Researcher: The target is the DUF7480 domain-containing protein from Enterobacteriaceae.

Target sequence: MQFDETASVYSSGDDVCFSIASSDGYRLYDIAINLRGTPPKDKKFIFNPALIISDGRLCISPSFYRFADDGEFIVEYLLVSNTNKDDRVARKIVVGVGMKNKRAYNLQLTDREIARPYGELSPQ

Starting minibinder: GKEEEYEEFEEFAERYLREAKKSNPKLSKDKKLFFETLYIRASEFDFDEEEVYEVFLKLLKKLLQ

Predicted starting complex, target first:
Amino acid sequence: MQFDETASVYSSGDDVCFSIASSDGYRLYDIAINLRGTPPKDKKFIFNPALIISDGRLCISPSFYRFADDGEFIVEYLLVSNTNKDDRVARKIVVGVGMKNKRAYNLQLTDREIARPYGELSPQ
Amino acid sequence: GKEEEYEEFEEFAERYLREAKKSNPKLSKDKKLFFETLYIRASEFDFDEEEVYEVFLKLLKKLLQ
């Protein structure tokens, strides 16, 4: 079973930004941003999004996606290795994003929203 | 039930292929990576490996056309 990673979310001006561990050598393959509770069949995604990971940060401006205030969202992005070797590693990052007073905060994800190792306690 | 989830995954996978092809006209040269990412996304659907394999074979035929 392949496990998901997660990331911290925060606001930077009008942008919603993510802190991503160990991002060197990876590129974004796709990103899915959907309202919490969107059925898998209805999820929307964007391949090769025009987004940049810099210094372990990925920032989404309102022109790319507007996180409506008081909304709850699931952001899922796939990172793929920059190498063209046979052992490509794809990583899935899943982040719960809540908006309150125009500021982003982390939502606690359920076991149905993120695949964690069996027996792990949910982070606070 | 199961038939609905299979049909839903098939529709999702076909959409995923269409959008990937728009983004990468040479997707057939990166087909291994494409199916790896699709497999990761497939984990959100409740089906078995035989159903995944059947859908992947259909998509491979479309990709190589």
């Amino acid at each position: 079973m392949q496990f998901d990673e997660t990331a911290s979310v925060y606001s930077s001006g009008d942008d919603v930004c993510f802190s991503i561990a160990s991002s060197d050598g990876y590129r974004l393959y796709d990103i899915a941003i959907n309202l919490r509770g969107t059925p898998p069949k209805d999820k929307k995604f964007i391949f090769n999004p025009a987004l940049i990971i810099s210094d372990g940060r990925l920032c989404i401006s309102p022109s790319f996606y507007r996180f409506a205030d008081d909304g709850e969202f699931i952001v899922e992005y796939l990172l793929v290795s920059n190498t063209n070797k046979d052992d490509r590693v794809a990583r899935k990052i899943v982040v719960g994003v809540g908006m309150k007073n125009k500021r982003a905060y982390n939502l606690q994800l359920t076991d149905r929203e993120i695949a964690r190792p069996y027996g792990e306690l949910s982070p606070q | 039930g199961k038939e609905e989830e299979y049909e839903e995954f098939e529709e999702f996978a076909e959409r995923y292929l269409r959008e990937a092809k728009k983004s990468n006209p040479k997707l057939s040269k990166d087909k291994k990576l494409f199916f790896e990412t699709l497999y990761i996304r497939a984990s959100e659907f409740d089906f078995d490996e035989e159903e995944v394999y059947e859908v992947f074979l259909k998509l491979l035929k479309k990709l190589l056309q």

Modeller: All structures and binding outcomes here are computed predictions, with nothing measured experimentally.

Researcher: What happens with asparagine in place of Arg15 in the binder's first helix, plus alanine in place of Thr37, histidine in place of Arg41 and proline in place of Glu44 in its second?

Modeller: Predicted binding is stronger, and this variant becomes the parent. Asn15 keeps the arginine's hydrogen bonds to the backbone of target Lys41 and Lys43, while Ala37 stays against target Tyr29 but leaves Leu78. His41 trades salt bridges with target Asp30 and Glu76 for a hydrogen bond to Asp30 and added packing on target Phe45 and Lys92. Pro44 gives up salt bridges to target Lys43 and Lys92, but also removes a negative charge near target Glu76. Closer packing and less repulsion may outweigh the lost ion pairs, though no single replacement can take the credit.

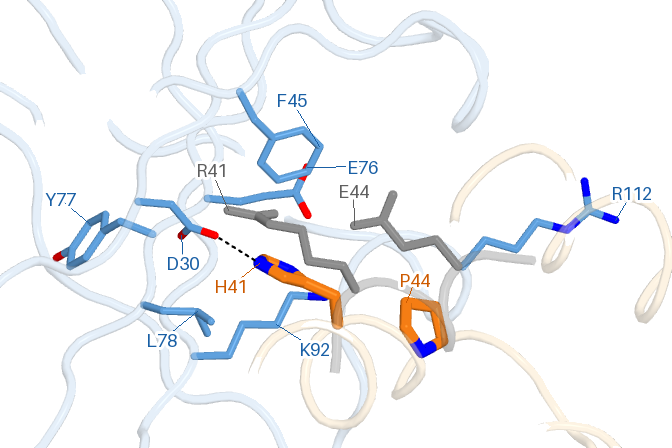
Histidine in place of Arg41 and proline in place of Glu44, with old side chains gray, new ones orange and target residues, including Asp30, Glu76 and Lys92, blue. Throughout, dashed lines are the polar contacts of just the one model drawn; the text goes by what most predictions agree on, which may be fewer bonds.

Researcher: And tyrosine in place of the binder's Phe45, in the second helix?

Modeller: It scores level with the parent, which stays. The phenylalanine rests against target Pro40, whereas the tyrosine only grazes it, and the added hydroxyl finds no hydrogen-bond partner on the target.

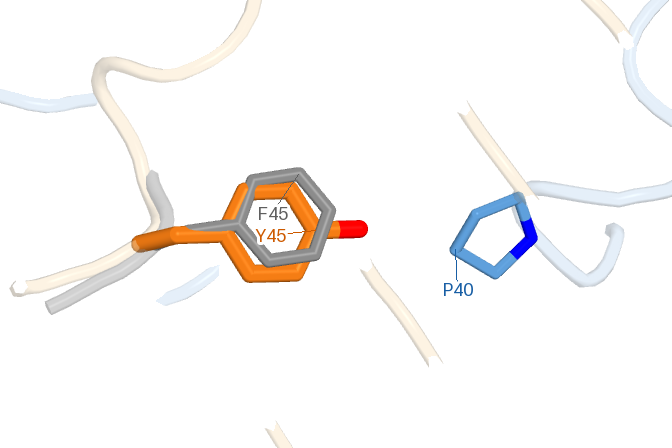
Tyrosine in place of binder Phe45, beside target Pro40.

Researcher: What about isoleucine in place of Glu11, valine in place of Phe12, lysine in place of Glu19 and valine in place of Leu33?

Modeller: That variant scores far below the parent. In the parent's first helix, Glu11 meets target Lys41, Phe12 covers target Pro40 and Phe45, and Glu19 lies against target Lys44 while hydrogen bonding to the Phe45 backbone. Leu33, in the second helix, touches target Tyr29. The variant cannot be placed reliably, so its contacts are unknown. A lysine facing target Lys44 might be repelled, but that is only one candidate cause.

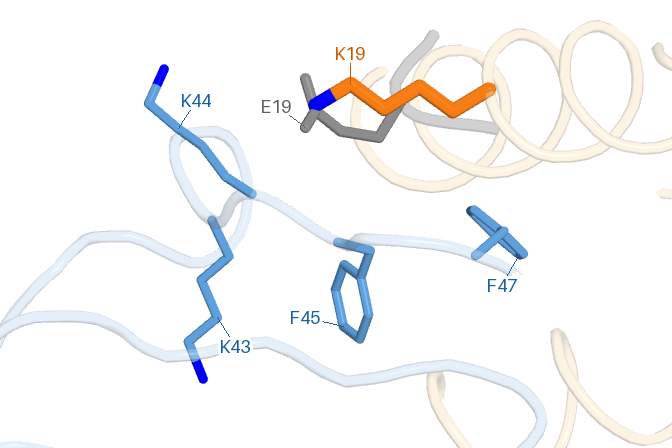
Lysine in place of Glu19, with target Lys43, Lys44, Phe45 and Phe47.

Researcher: Suppose the binder has isoleucine in place of Phe12, aspartate in place of the loop residue Asn24, methionine in place of Glu36 and arginine in place of His41.

Modeller: Predicted binding hardly changes, so the parent remains. Ile12 touches target Pro40 but not Phe45, and Asp24 lets go of target Phe47. Met36 exchanges a salt bridge with target Arg88 for packing on Val89 and Ala90. Arg41 forms a salt bridge with target Asp30 but lacks the histidine's packing. Gains and losses may cancel.

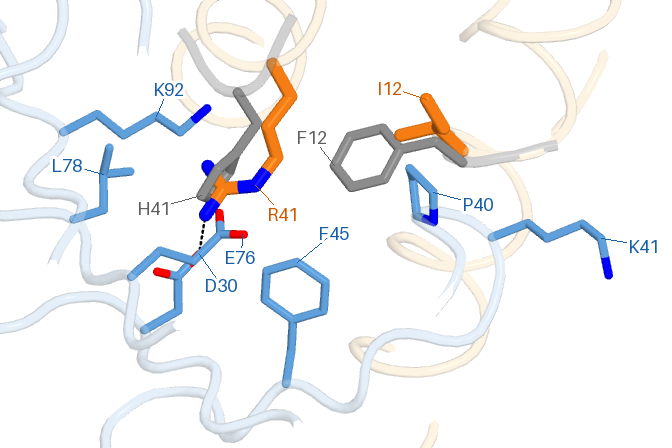
Arginine in place of His41 and isoleucine in place of Phe12, with target residues including Asp30, Pro40 and Phe45.

Researcher: How does the binder fare with tyrosine in place of both Asn24 and Leu33?

Modeller: It scores below the parent. Tyr24 keeps the loop's contact with target Phe47 and adds Tyr29, while Tyr33 leaves target Tyr29 for Arg88. Two large rings may be hard to accommodate around the same target residue.

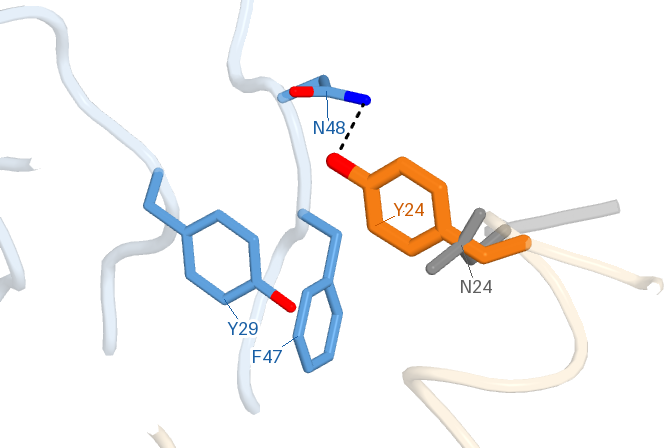
Tyrosine in place of Asn24 near target Tyr29, Phe47 and Asn48, with the old binder laid onto the new pose.

Researcher: And glutamine in place of Arg18, in the first helix?

Modeller: The two score about alike, and the parent is kept. Arg18 only brushes target Lys41 and the glutamine has no lasting target contact, so this position seems to contribute little.

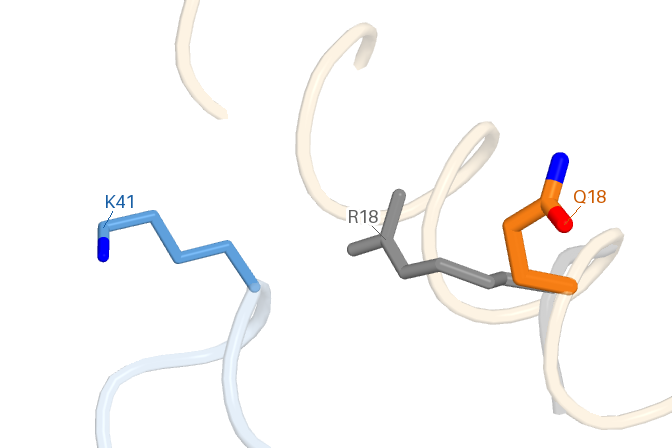
Glutamine in place of Arg18, near target Lys41.

Researcher: What comes of isoleucine in place of Phe12, lysine in place of Tyr16, tyrosine in place of Lys32 and lysine in place of Phe34?

Modeller: Predicted binding is far weaker, and no dependable pose emerges. The parent's Tyr16 hydrogen bonds to target Asp30 and packs against target Phe45 and Phe47, a combination lysine is unlikely to reproduce. Binder Lys32 sits by the like-charged target Arg88, and binder Phe34 scarcely reaches target Tyr29, though it might support the binder's fold. The blame cannot be divided among these replacements.

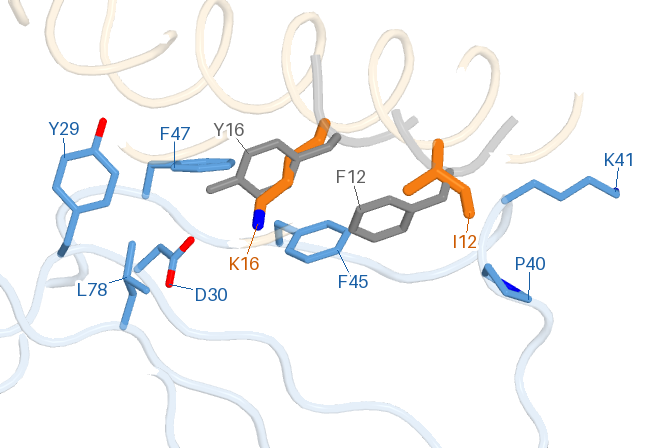
Lysine in place of Tyr16 and isoleucine in place of Phe12, with target residues including Asp30, Pro40, Phe45 and Phe47.

Researcher: How about tryptophan in place of Tyr16 and valine in place of Ala20, a helical turn apart?

Modeller: The pair scores far below the parent. Trp16 keeps the tyrosine's partners, and Val20 still meets target Phe47. The losses lie nearby: binder Glu19 no longer packs on target Phe45 or bonds to its backbone, and binder Asn15 loses its packing on target Lys41. The extra bulk plausibly disturbs the seating of the first helix.

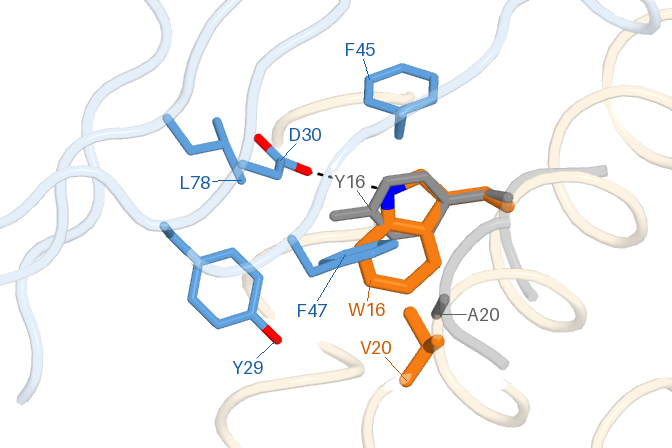
Tryptophan in place of Tyr16 and valine in place of Ala20, with target residues including Asp30, Phe45 and Phe47.

Researcher: In the second helix, what about arginine in place of Ser43 and alanine in place of Pro44?

Modeller: This scores above the parent, and both replacements carry forward. Ser43 hydrogen bonds to target Asp4 and Lys92. The longer, positive arginine forms a salt bridge with Asp4, lies along target Gln2 and Phe3, and bonds to the Gln2 backbone. Ala44, like the proline, makes only glancing contact, but alanine generally suits a helix better. Binder His41 also gains a hydrogen bond to target Lys92. Either replacement could be responsible.

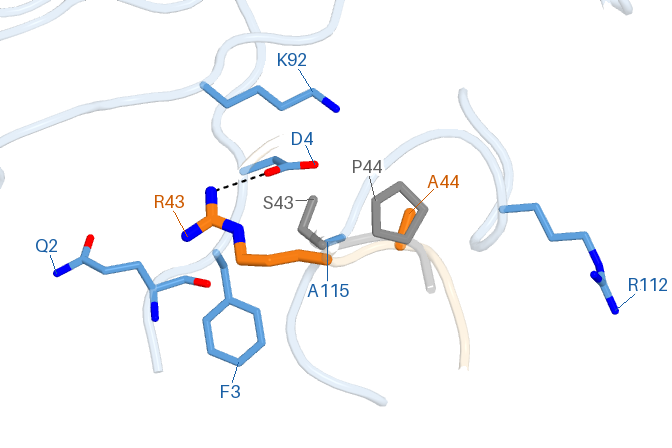
Arginine in place of Ser43 and alanine in place of Pro44, with target residues including Gln2, Phe3, Asp4 and Lys92.

Researcher: What does alanine in place of Glu11 do?

Modeller: Predicted binding is essentially unchanged, and the parent keeps its glutamate. Both side chains touch target Lys41, suggesting that the negative charge adds little.

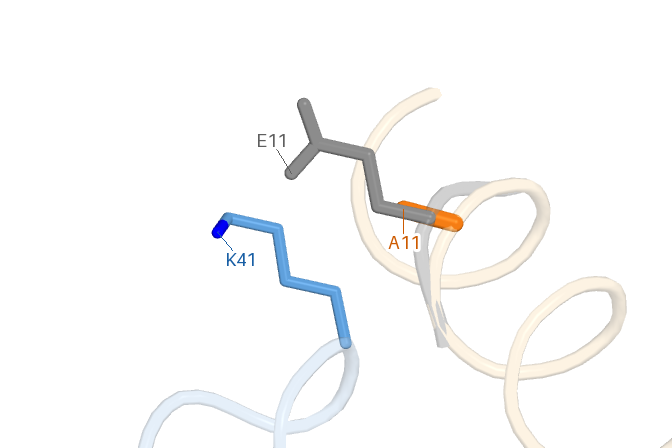
Alanine in place of Glu11, beside target Lys41.

Researcher: And methionine in place of Glu19, with valine in place of Ala37?

Modeller: The variant falls far below the parent. Met19 spreads across target Lys44, Phe45 and Phe47, and Val37 reaches target Leu78 as well as Tyr29. However, hydrogen bonds to the target backbone disappear: from binder position 19 to Phe45, from Asn15 to Lys43 and from Ser23 to Phe47. Added hydrophobic contact apparently does not make up for them.

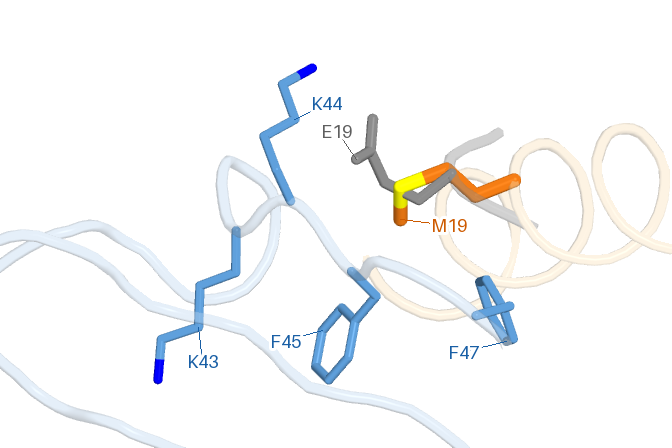
Methionine in place of Glu19, with target Lys43, Lys44, Phe45 and Phe47.

Researcher: What about serine in place of both Glu8 and Ala20, lysine in place of Leu33 and leucine in place of Arg43?

Modeller: Predicted binding is weaker. Ser8 loses touch with target Pro40, and Leu43 keeps none of the arginine's contacts with target Gln2, Phe3 and Asp4. Ser20 still meets target Phe47, while Lys33 adds target Phe47 and a hydrogen bond to Asn48. Losing the arginine is a plausible cause, though it is not isolated here.

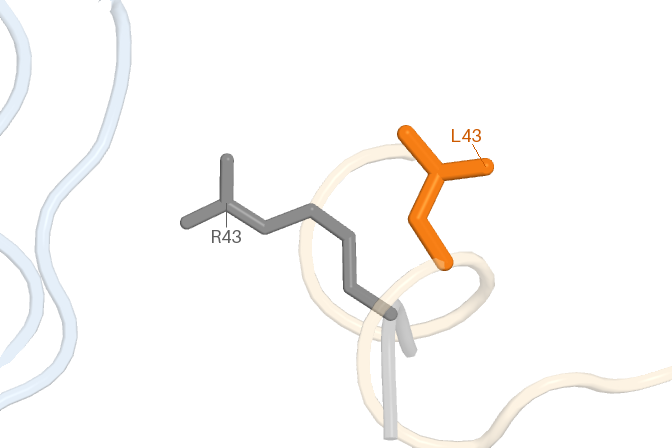
Leucine in place of Arg43, with the old binder laid onto the new pose and no target residue near enough to draw.

Researcher: How does isoleucine in place of Phe12 do alone?

Modeller: It scores above the parent and takes over that role. Ile12 keeps target Pro40 and gives up target Phe45. Elsewhere, binder Asn15 gains packing on target Asp42, Glu19 on target Lys44 and Arg43 on target Ala115, while Glu8 leaves target Pro40. The smaller hydrophobic side chain may let its neighbours settle closer, a benefit perhaps masked in the earlier combinations.

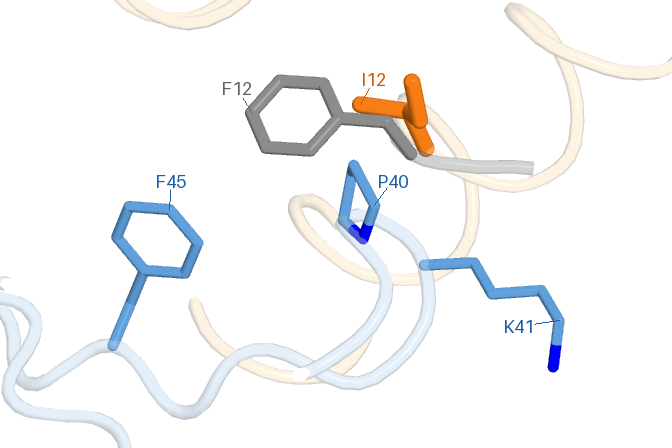
Isoleucine in place of Phe12, with target Pro40, Lys41 and Phe45.

Researcher: And alanine in place of Val55, in the third helix?

Modeller: Predicted binding is much weaker. Neither residue has a steady target contact, so direct interactions do not explain it. Binder Asn15 and Ser23 lose hydrogen bonds to the backbone of target Lys41 and Phe47, respectively. Val55 may support the fold that positions the first helix.

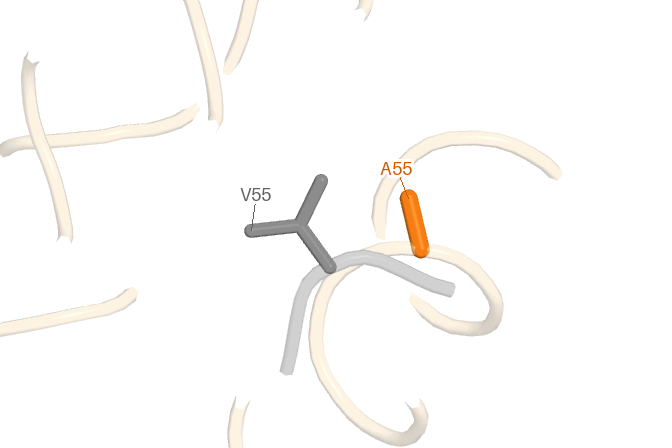
Alanine in place of Val55, with the old binder laid onto the new pose and no target residue within drawing range.

Researcher: What does alanine in place of Glu11 do now that Ile12 is beside it?

Modeller: It again scores about even with the parent and is not adopted. The contact with target Lys41 persists, although binder Asn15 loses its bond to that residue's backbone.

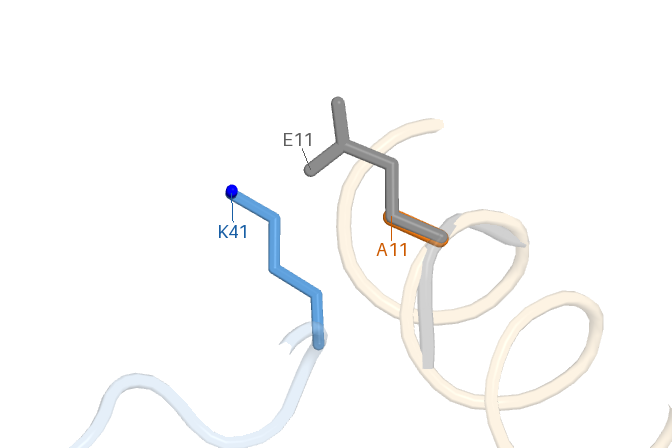
Alanine in place of Glu11, next to target Lys41.

Researcher: What about proline in place of Ala44 and tyrosine in place of the binder's Phe45?

Modeller: Together they score below the parent. Pro44 keeps target Ile114 and Ala115 and adds Arg112, while Tyr45 keeps target Pro40 and Arg112, so the contacts offer no explanation. Since the tyrosine is neutral in an earlier parent, suspicion falls on proline straining the helix more than alanine does.

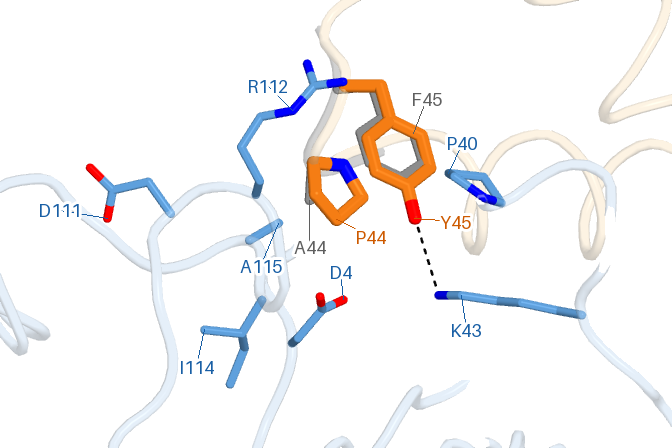
Proline in place of Ala44 and tyrosine in place of binder Phe45, with target residues including Pro40, Arg112, Ile114 and Ala115.

Researcher: Which design is best overall?

Modeller: The current parent, which scores far above the start and has a confidently predicted interface. It carries Ile12, Asn15, Ala37, His41, Arg43 and Ala44.

Its sequence is: GKEEEYEEFEEIAENYLREAKKSNPKLSKDKKLFFEALYIHARAFDFDEEEVYEVFLKLLKKLLQ

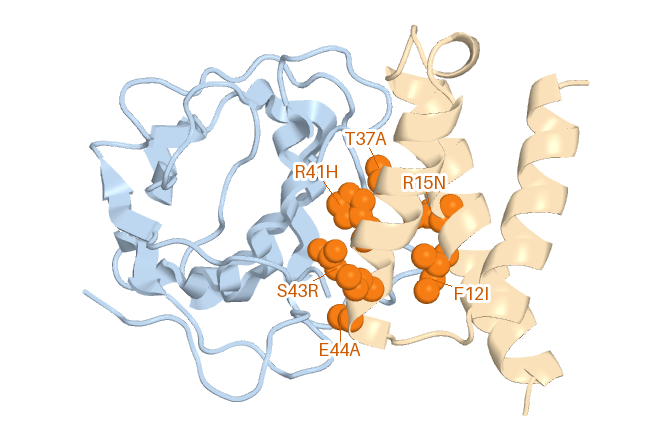
The whole final complex, with the target pale blue, the binder pale orange and side chains that differ from the start as orange spheres.

Researcher: So what does this target want from a binder?

Modeller: The predictions favor a first helix whose polar Asn15, Glu19 and Ser23 hydrogen bond to the target's loop backbone between Lys41 and Phe47. Binder Tyr16 links target Asp30 with that loop's aromatic rings, flanked by a medium-sized hydrophobic residue at 12 and a small one at 20.

In the second helix, they favor Leu33 and a small Ala37 against target Tyr29, hydrophobic Ile40 on target Leu78 and Ala90, His41 between target Asp30 and Lys92, and a long, positive Arg43 reaching target Asp4, followed by alanine.

Binder positions 11 and 18 appear tolerant. The predictions argue against enlarging 16 and 20 together, pairing tyrosines at 24 and 33, trading backbone hydrogen bonds for hydrophobic contact, or shrinking Val55, even though it lies outside the interface.